Fitting an antibody to a mixed polar and nonpolar site on FbpA

A surface that sets carboxylates and amides beside aromatic and aliphatic side chains poses a double problem: a binder must cover the nonpolar groups while replacing the hydrogen bonds that the polar ones make with water. Fur-regulated basic protein FbpA from Lysinibacillus alkalisoli presents such a site, built from helices and a short loop, and the binder here is an antibody Fv. All structures and outcomes below are predictions from models, and none has been checked by experiment.

Target sequence: MAMRQRILTLLDQYAYDETTVSDTLDRLDNSSESLLIKRYQYLRNLVDQQHVSKKPVQMAATPSGQLKFLL

Starting Fv: VH: DVQLVESGGGLVQPGGSRKLSCAASGFNIGYVATHWVRQAPEMGLEWVAYISAVLGKKYYGDTVKGRFTISRDNPKNTLFLQMTSLRSEDTAMYYCARPGFIRILPKQPMEYWGQGTSVTVSS VL: NIMLTQSPSSLAVSAGERVTMSCKSTQSLLYEEVNINLLAWYQQKPGQSPKLLIYWASNRASGVPDRFTGSGSGTDFTLTINSVQPEDLAVYYCHQNYNGYTFGGGTKLEIK

Co-folded model of the target and the binder:
């Protein structure tokens, strides 16, 4: 599923703590797609909480599946 | 508590092979990107390779691409560098390194370094 | 390919003096989306592994004394040591990870 790959890419892209990585990996095989979407949003929100810019850092997949920062 | 210990260096002849190990403790090597960096005697630092945190994607410097392979054994918490077709210019101290968790942002600096293992390629 | 040029290649100063050294990049290292310059400084004392000194151009790593100051943006960066101590004898390397991973050639600091 596309959501599983997006979560794994996010875990590779950012420096999440070990507990967050472990908990997320445990969920990948045992969660519905709706739960994986919530998990993805949770992981993105952790990134937003760490940024100091005026606007929240947002990411979107391109048609090729590449994640890019949004302004 | 984070510690990285390299081993497996030594003397090797040109064209030979050598496998370096980096034993990690205080963290899970499968959750953090890890790098090899080398330094020739009396010279500067050169980035060699890294393996990405979760997906294990492998990236190499131009000078070693095709000859070196980075890998890891996550159950043993160990990073490896398999070197083949060794040349005299591969003579160096080899360090493993990993980023810190300064903020949840991409492109982290390398905060933790091992003590290095020496490789000498000589006839 | 991004190249980093450090200058001077070496210098010698007396303890207590102020030192500046330069790192210049062939391309901008400013990641504008989050306003971070992807430039770090490493200190390597004789016989030791490199130690992270400054990250993102101007942030001191944990345990780094206040006498070390990083500055600059884009292509031009400076490391300043404001009252050099004898234990600052080292080679200082800049490093970029904007695209690929590149170290500068280093600046050797000696204490007279």
């Amino acid at each position: 599923m596309a959501m599983r790959q997006r979560i794994l890419t996010l875990l590779d892209q950012y420096a999440y703590d070990e507990t967050t990585v472990s908990d997320t990996l445990d969920r990948l095989d045992n969660s519905s797609e709706s739960l994986l979407i919530k998990r993805y949003q949770y992981l993105r929100n952790l990134v937003d909480q760490q940024h100091v810019s005026k606007k929240p850092v947002q990411m979107a997949a391109t048609p090729s599946g590449q994640l890019k920062f949004l302004l | 508590d984070v510690q990285l210990v390299e081993s497996g260096g030594g003397l090797v002849q040109p064209g030979g092979s050598r496998k370096l190990s980096c034993a990690a403790s205080g963290f899970n090597i499968g959750y953090v990107a890890t790098h090899w960096v080398r330094q020739a005697p009396e010279m500067g630092l050169e980035w060699v390779a890294y393996i990405s945190a979760v997906l294990g994607k492998k990236y190499y410097g131009d000078t070693v691409k095709g000859r070196f392979t980075i890998s890891r054994d996550n159950p043993k918490n160990t990073l490896f560098l398999q070197m083949t077709s060794l040349r005299s210019e591969d003579t160096a101290m080899y360090y493993c390194a990993r980023p810190g968790f300064i903020r949840i942002l991409p492109k982290q600096p390398m905060e933790y370094w091992g003590q290095g293992t020496s490789v000498t390629v000589s006839s | 390919n991004i190249m980093l040029t450090q200058s001077p290649s070496s210098l010698a100063v007396s303890a207590g003096e102020r030192v500046t050294m330069s790192c210049k990049s062939t391309q901008s290292l400013l990641y504008e989306e989050v306003n971070i310059n992807l430039l770090a400084w490493y200190q390597q004392k004789p016989g030791q592994s490199p130690k992270l000194l400054i990250y993102w151009a101007s942030n001191r790593a944990s345990g780094v004394p206040d006498r070390f100051t990083g500055s600059g943006s884009g292509t031009d960066f400076t490391l300043t040591i404001n009252s050099v101590q004898p234990e600052d004898l080292a080679v200082y390397y800049c490093h970029q990870n904007y695209n690929g991973y590149t170290f500068g050639g280093g600046t050797k600091l000696e204490i007279k």

Antibody residues are marked HC (heavy chain) or LC (light chain) and numbered sequentially along each chain; unmarked residues belong to the target. Each design is made from, and compared with, the best so far, called the template.

The first design makes HC Leu105His in CDR-H3, where the leucine rests against His51. It ranks worse than the starting Fv. The histidine cannot be placed reliably, so the contacts offer no explanation.

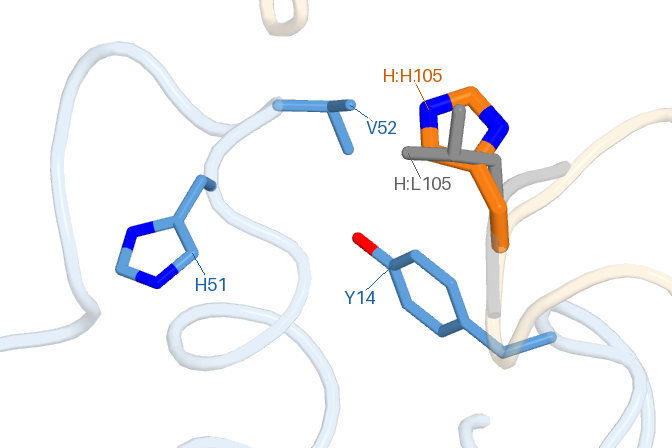
HC Leu105His is shown with the old side chain in gray, the new one in orange, and target residues Tyr14, His51 and Val52 in blue. Here and below, any dashes link polar atoms that lie close in one sampled model; the text counts only contacts that most of the models share.

HC Gly100Ser/Pro106Lys replaces a glycine that grazes Ala15 and a proline that lies against Tyr14. Predicted affinity rises, and this design becomes the template. The serine still only grazes Ala15, whereas the lysine reaches Gln13 as well as Tyr14. HC Arg103 gains hydrogen bonds to Gln50, which LC Val34 now also touches, while HC Ile104 loses Val47 and HC Leu105 loses His51. The loop seems to settle differently, but neither mutation can be credited alone.

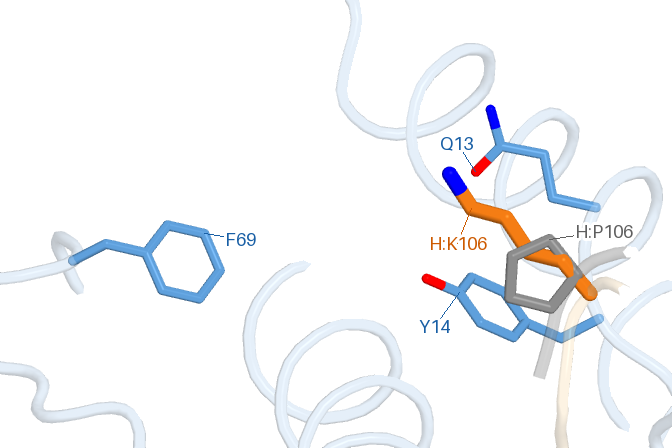
HC Pro106Lys is shown with Gln13, Tyr14 and Phe69.

The next design pairs HC Ile104Thr with LC Val34Leu. The isoleucine sits among Tyr14, Tyr16 and Leu46, and the CDR-L1 valine meets Gln50 and His51. The pair ranks far lower. No dependable pose emerges; a hydroxyl in a nonpolar patch is a plausible cost, although the larger leucine may contribute.

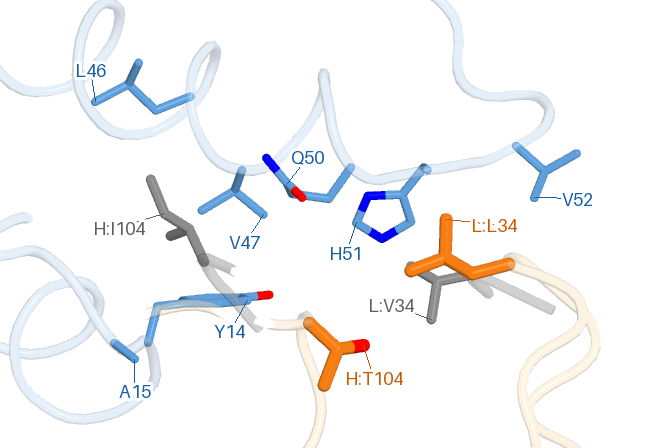
HC Ile104Thr/LC Val34Leu is laid onto the template's pose near Tyr14, Leu46, Val47, Gln50 and His51.

In HC Ala53Ser/LC Tyr101Phe, the original CDR-H2 alanine hydrogen-bonds to Asp12 through its backbone, and the CDR-L3 tyrosine has no steady target contact. The design ranks higher, and both mutations are carried forward. Serine keeps the backbone bond and adds a hydrogen bond to the main chain of Leu11, while phenylalanine remains out of contact. The added bond is a likely reason, though an indirect light-chain effect cannot be excluded.

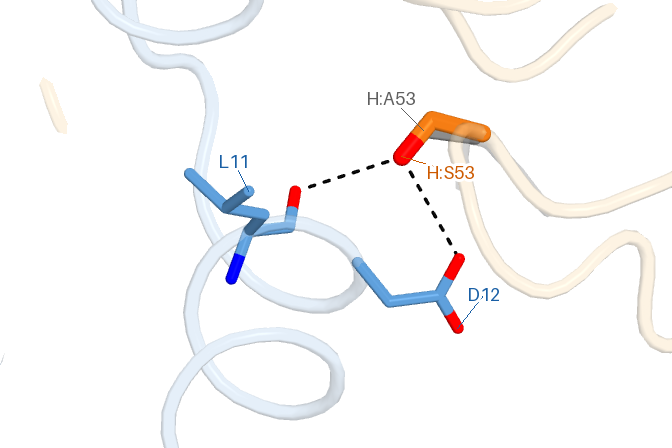
HC Ala53Ser appears beside Leu11 and Asp12.

HC Phe101Arg exchanges a CDR-H3 ring that covers Ala15 and Tyr16 for a long, charged side chain. Predicted affinity rises, and the arginine joins the template. It hydrogen-bonds to the backbone of Tyr16, and HC Val54 gains contact with Leu8. This part of the target loop apparently suits a hydrogen-bond donor, and nearby Asp17 and Glu18 may also favor the positive charge.

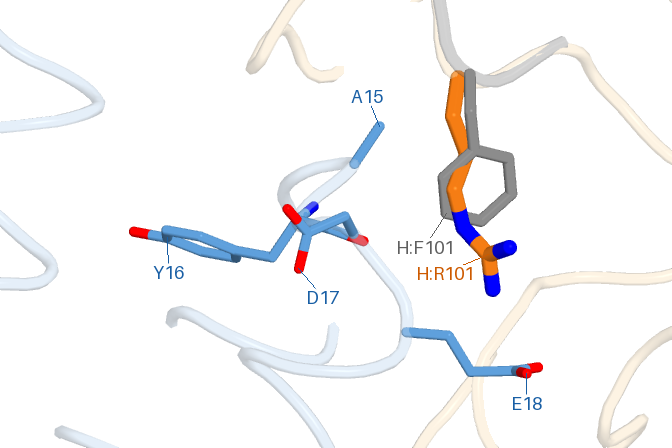
HC Phe101Arg is shown with Ala15, Tyr16, Asp17 and Glu18, the earlier binder laid onto the new pose.

HC Ser53Ala/Leu105Ser alters two loops. In the current template the serine bonds to Asp12 as well as the Leu11 backbone, while the leucine touches Gln50 and pairs its backbone with that of Ala15. Predicted affinity falls sharply. Alanine keeps only its backbone bond to Asp12, and the new serine merely skims Gln13, Tyr14 and Ala15. HC Val54 loses its packing against Leu8 and Asp12, and HC Arg103 its bond to Gln50. Both loops appear to loosen, so the cost cannot be assigned to one mutation.

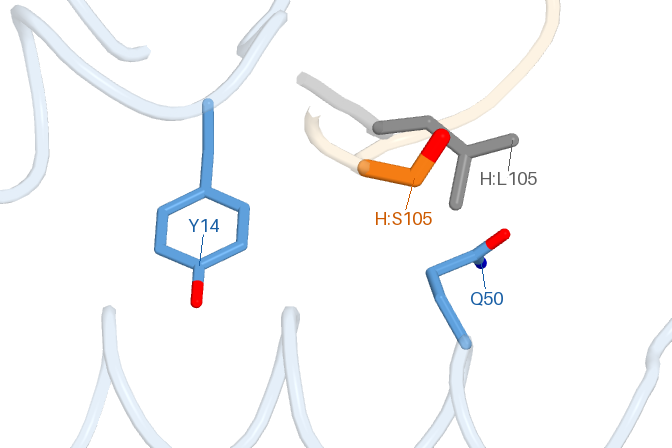
HC Leu105Ser is shown with Tyr14 and Gln50.

HC Ile104Pro changes a residue now nestled among Tyr14, Tyr16, Leu46, Val47 and Gln50. This design ranks far worse. Proline retains only the Gln50 contact, and the binding pose shifts. Its ring probably cannot reach into the nonpolar patch as isoleucine does, and it may also force a different backbone shape on CDR-H3.

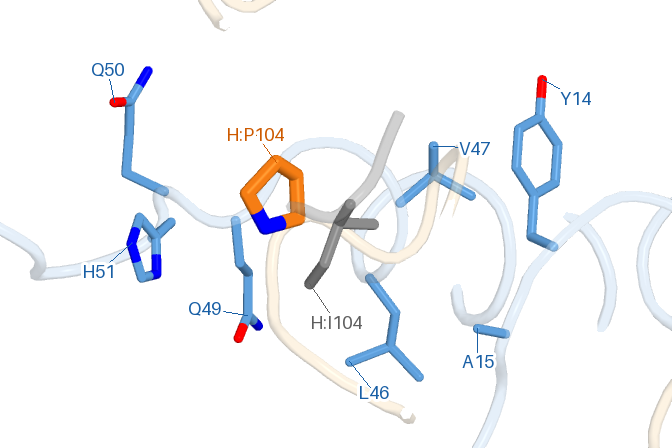
HC Ile104Pro is drawn with neighbors including Tyr14, Leu46, Val47 and Gln50.

HC Leu105Trp puts a large aromatic group where leucine meets Gln50 and bonds to the Ala15 backbone. The result ranks lower than the template. Tryptophan makes only glancing contact with Tyr14, Ala15 and His51, and the backbone bond disappears. HC Arg103 also lets go of Gln50, HC Lys106 of Gln13, and HC Val54 of Leu8. The indole may be too bulky for the loop to lie close against the target.

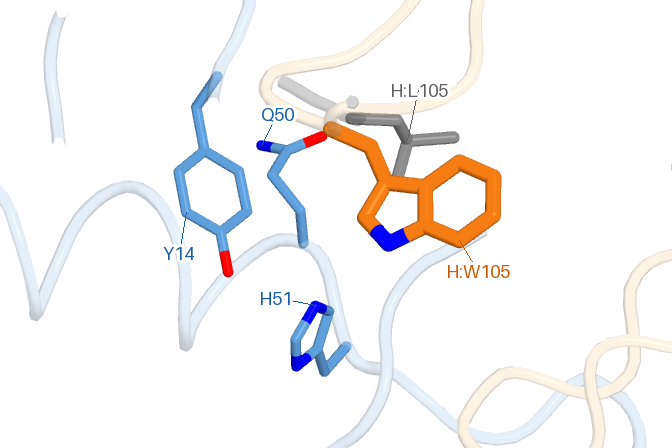
HC Leu105Trp appears with Tyr14, Gln50 and His51.

HC Pro99Glu/LC Asn35Phe changes two residues that have no lasting contact with the target. Predicted affinity is essentially unchanged, and the template is retained. The glutamate finds no partner, while the phenylalanine lies against Lys54. That gain may be offset by the loss of a bond from HC Ser53 to Asp12 and of the contact between HC Val54 and Leu8.

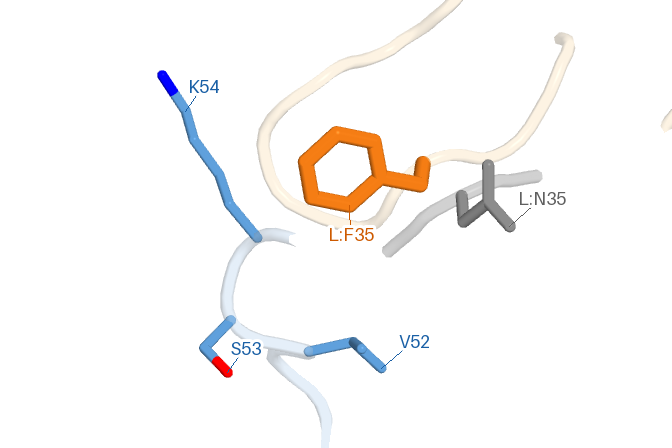
LC Asn35Phe is shown beside the target's Val52, Ser53 and Lys54.

HC Glu111Gln removes a negative charge from a CDR-H3 position with no steady target partner. The design ranks about level with the template and is not adopted. Glutamine makes no steady contact either, which suggests that this charge matters little to the interface.

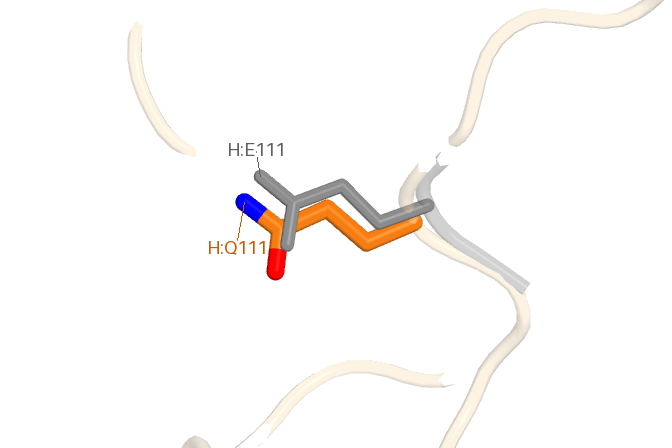
HC Glu111Gln is shown with no target residue near enough to draw.

HC Ser52Thr adds a methyl group to a CDR-H2 residue that hydrogen-bonds to Asp12. The ranking hardly moves, so serine stays. Threonine makes the same bond, implying that either hydroxyl serves and that there is room for the methyl.

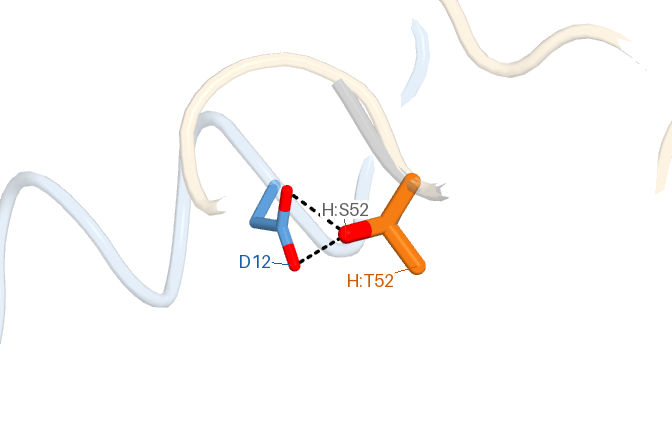
HC Ser52Thr is drawn next to Asp12.

HC Ile104Ala/Leu105Ile shortens the isoleucine that spans Tyr14, Tyr16, Leu46, Val47 and Gln50, and moves the branch point of the leucine beside Ala15 and Gln50. Predicted affinity falls. Alanine holds Leu46 and Val47 but loses the tyrosines and Gln50, whereas the new isoleucine preserves the leucine's contacts. HC Arg101 trades its Tyr16 bond for contact with Glu18, HC Arg103 leans on Gln50, and LC Val34 leaves His51. Poorer coverage of the tyrosines is the likeliest cause, though the alanine is not tested alone.

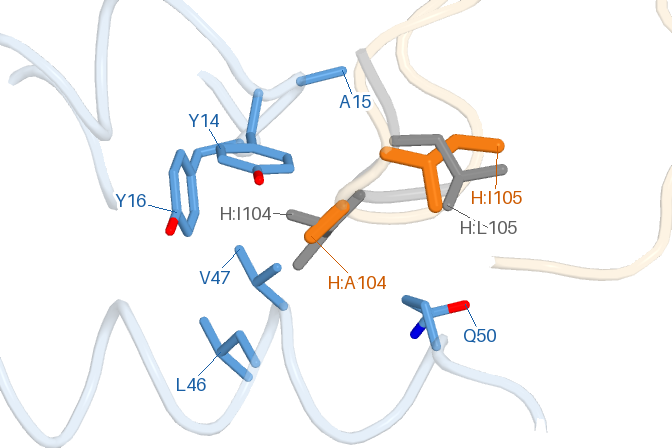
HC Ile104Ala/Leu105Ile is shown among Tyr14, Ala15, Tyr16, Leu46, Val47 and Gln50.

HC Ser53Arg/LC Asn59Arg replaces the serine bonded to Leu11 and Asp12, along with a CDR-L2 asparagine that has no steady contact. The design ranks worse. HC Arg53 bonds to the backbone of Asp12 and Gln13 and lies across Asp12, Tyr14 and Ala15, while LC Arg59 stays unengaged. However, the Leu11 bond is gone, HC Val54 no longer packs against Leu8 and Asp12, and HC Arg101 loses its Tyr16 bond. The long side chain may win its contacts at its neighbors' expense.

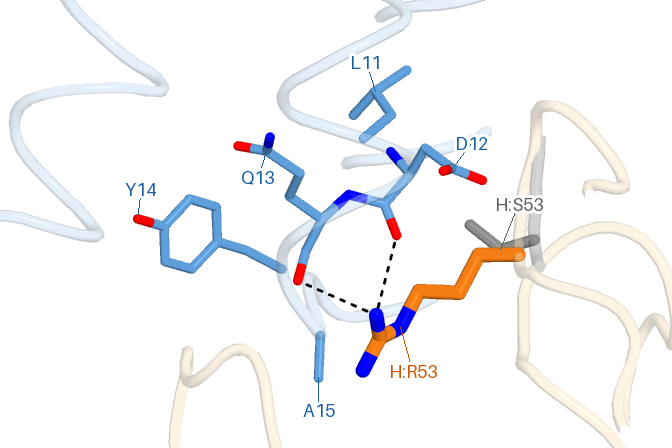
HC Ser53Arg is shown along the target segment from Leu11 to Ala15.

HC Leu55Thr alters a CDR-H2 leucine that rests on Leu8 and Asp12 and bonds to the latter through its backbone. Predicted affinity falls with this change. Threonine adds a side-chain bond to Asp12 but gives up Leu8, and HC Ser53 loses its backbone bond to Asp12. Another donor to an already well-supplied carboxylate probably cannot repay the lost nonpolar contact.

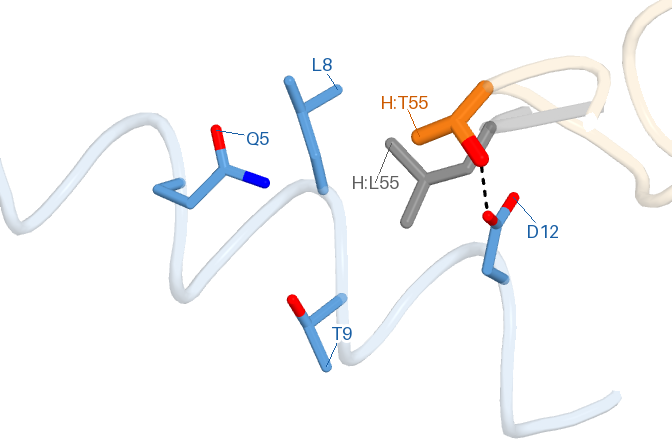
HC Leu55Thr appears with Gln5, Leu8, Thr9 and Asp12.

HC Leu105Ile/Lys106Arg exchanges the leucine at Ala15 and Gln50, and the lysine on Gln13 and Tyr14, for close chemical relatives. It ranks about the same, and the template stands. Isoleucine here only brushes the target and lacks the Ala15 backbone bond, while arginine keeps the lysine's contacts and adds a hydrogen bond to Tyr14. The loss and gain may cancel.

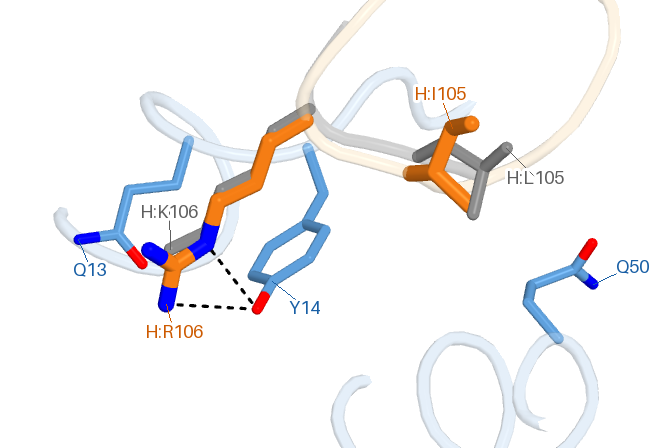
HC Leu105Ile/Lys106Arg is shown with Gln13, Tyr14 and Gln50.

The best design overall carries HC Ala53Ser/Gly100Ser/Phe101Arg/Pro106Lys and LC Tyr101Phe. It ranks far higher than the starting Fv, and its interface is predicted with confidence.

Final Fv: VH: DVQLVESGGGLVQPGGSRKLSCAASGFNIGYVATHWVRQAPEMGLEWVAYISSVLGKKYYGDTVKGRFTISRDNPKNTLFLQMTSLRSEDTAMYYCARPSRIRILKKQPMEYWGQGTSVTVSS VL: NIMLTQSPSSLAVSAGERVTMSCKSTQSLLYEEVNINLLAWYQQKPGQSPKLLIYWASNRASGVPDRFTGSGSGTDFTLTINSVQPEDLAVYYCHQNYNGFTFGGGTKLEIK

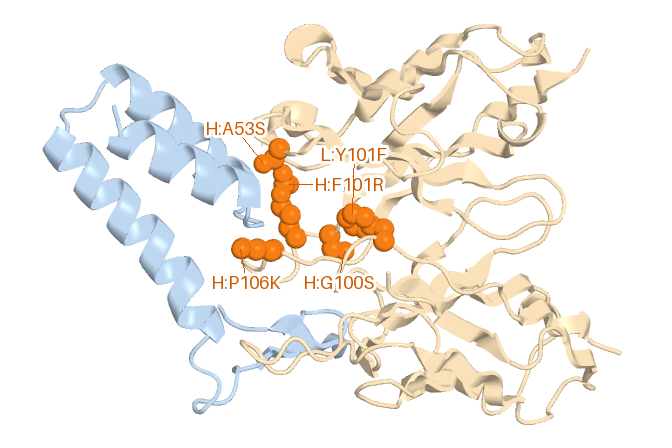
The final complex is shown with the target in pale blue, the binder in pale orange, and the side chains that differ from the start as orange spheres.

The predictions favor a binder that surrounds Asp12 with hydrogen-bond donors and covers the nonpolar patch formed by Tyr14, Tyr16, Leu46 and Val47. In CDR-H2 this means serine or threonine at HC 52, serine at HC 53, and aliphatic residues at HC 54 and HC 55 to meet Leu8 and Leu11. In CDR-H3 it means isoleucine at HC 104, arginine at HC 101 for the Tyr16 backbone, a leucine-sized aliphatic residue at HC 105, and lysine or arginine at HC 106. HC Asn28 and HC Tyr31 on the helix bearing Glu18, HC Arg103 at Gln50, HC Gln108 at Ala15, and LC Glu33 and LC Val34 at His51 complete the modelled interface, although none is varied alone.

The predictions disfavor proline at HC 104, histidine or tryptophan at HC 105, and threonine at HC 55. Paired mutations also argue, less directly, against a small or polar residue at HC 104, serine at HC 105, and alanine or arginine at HC 53. An added contact is not expected to raise affinity when it displaces those already holding the loops against the target.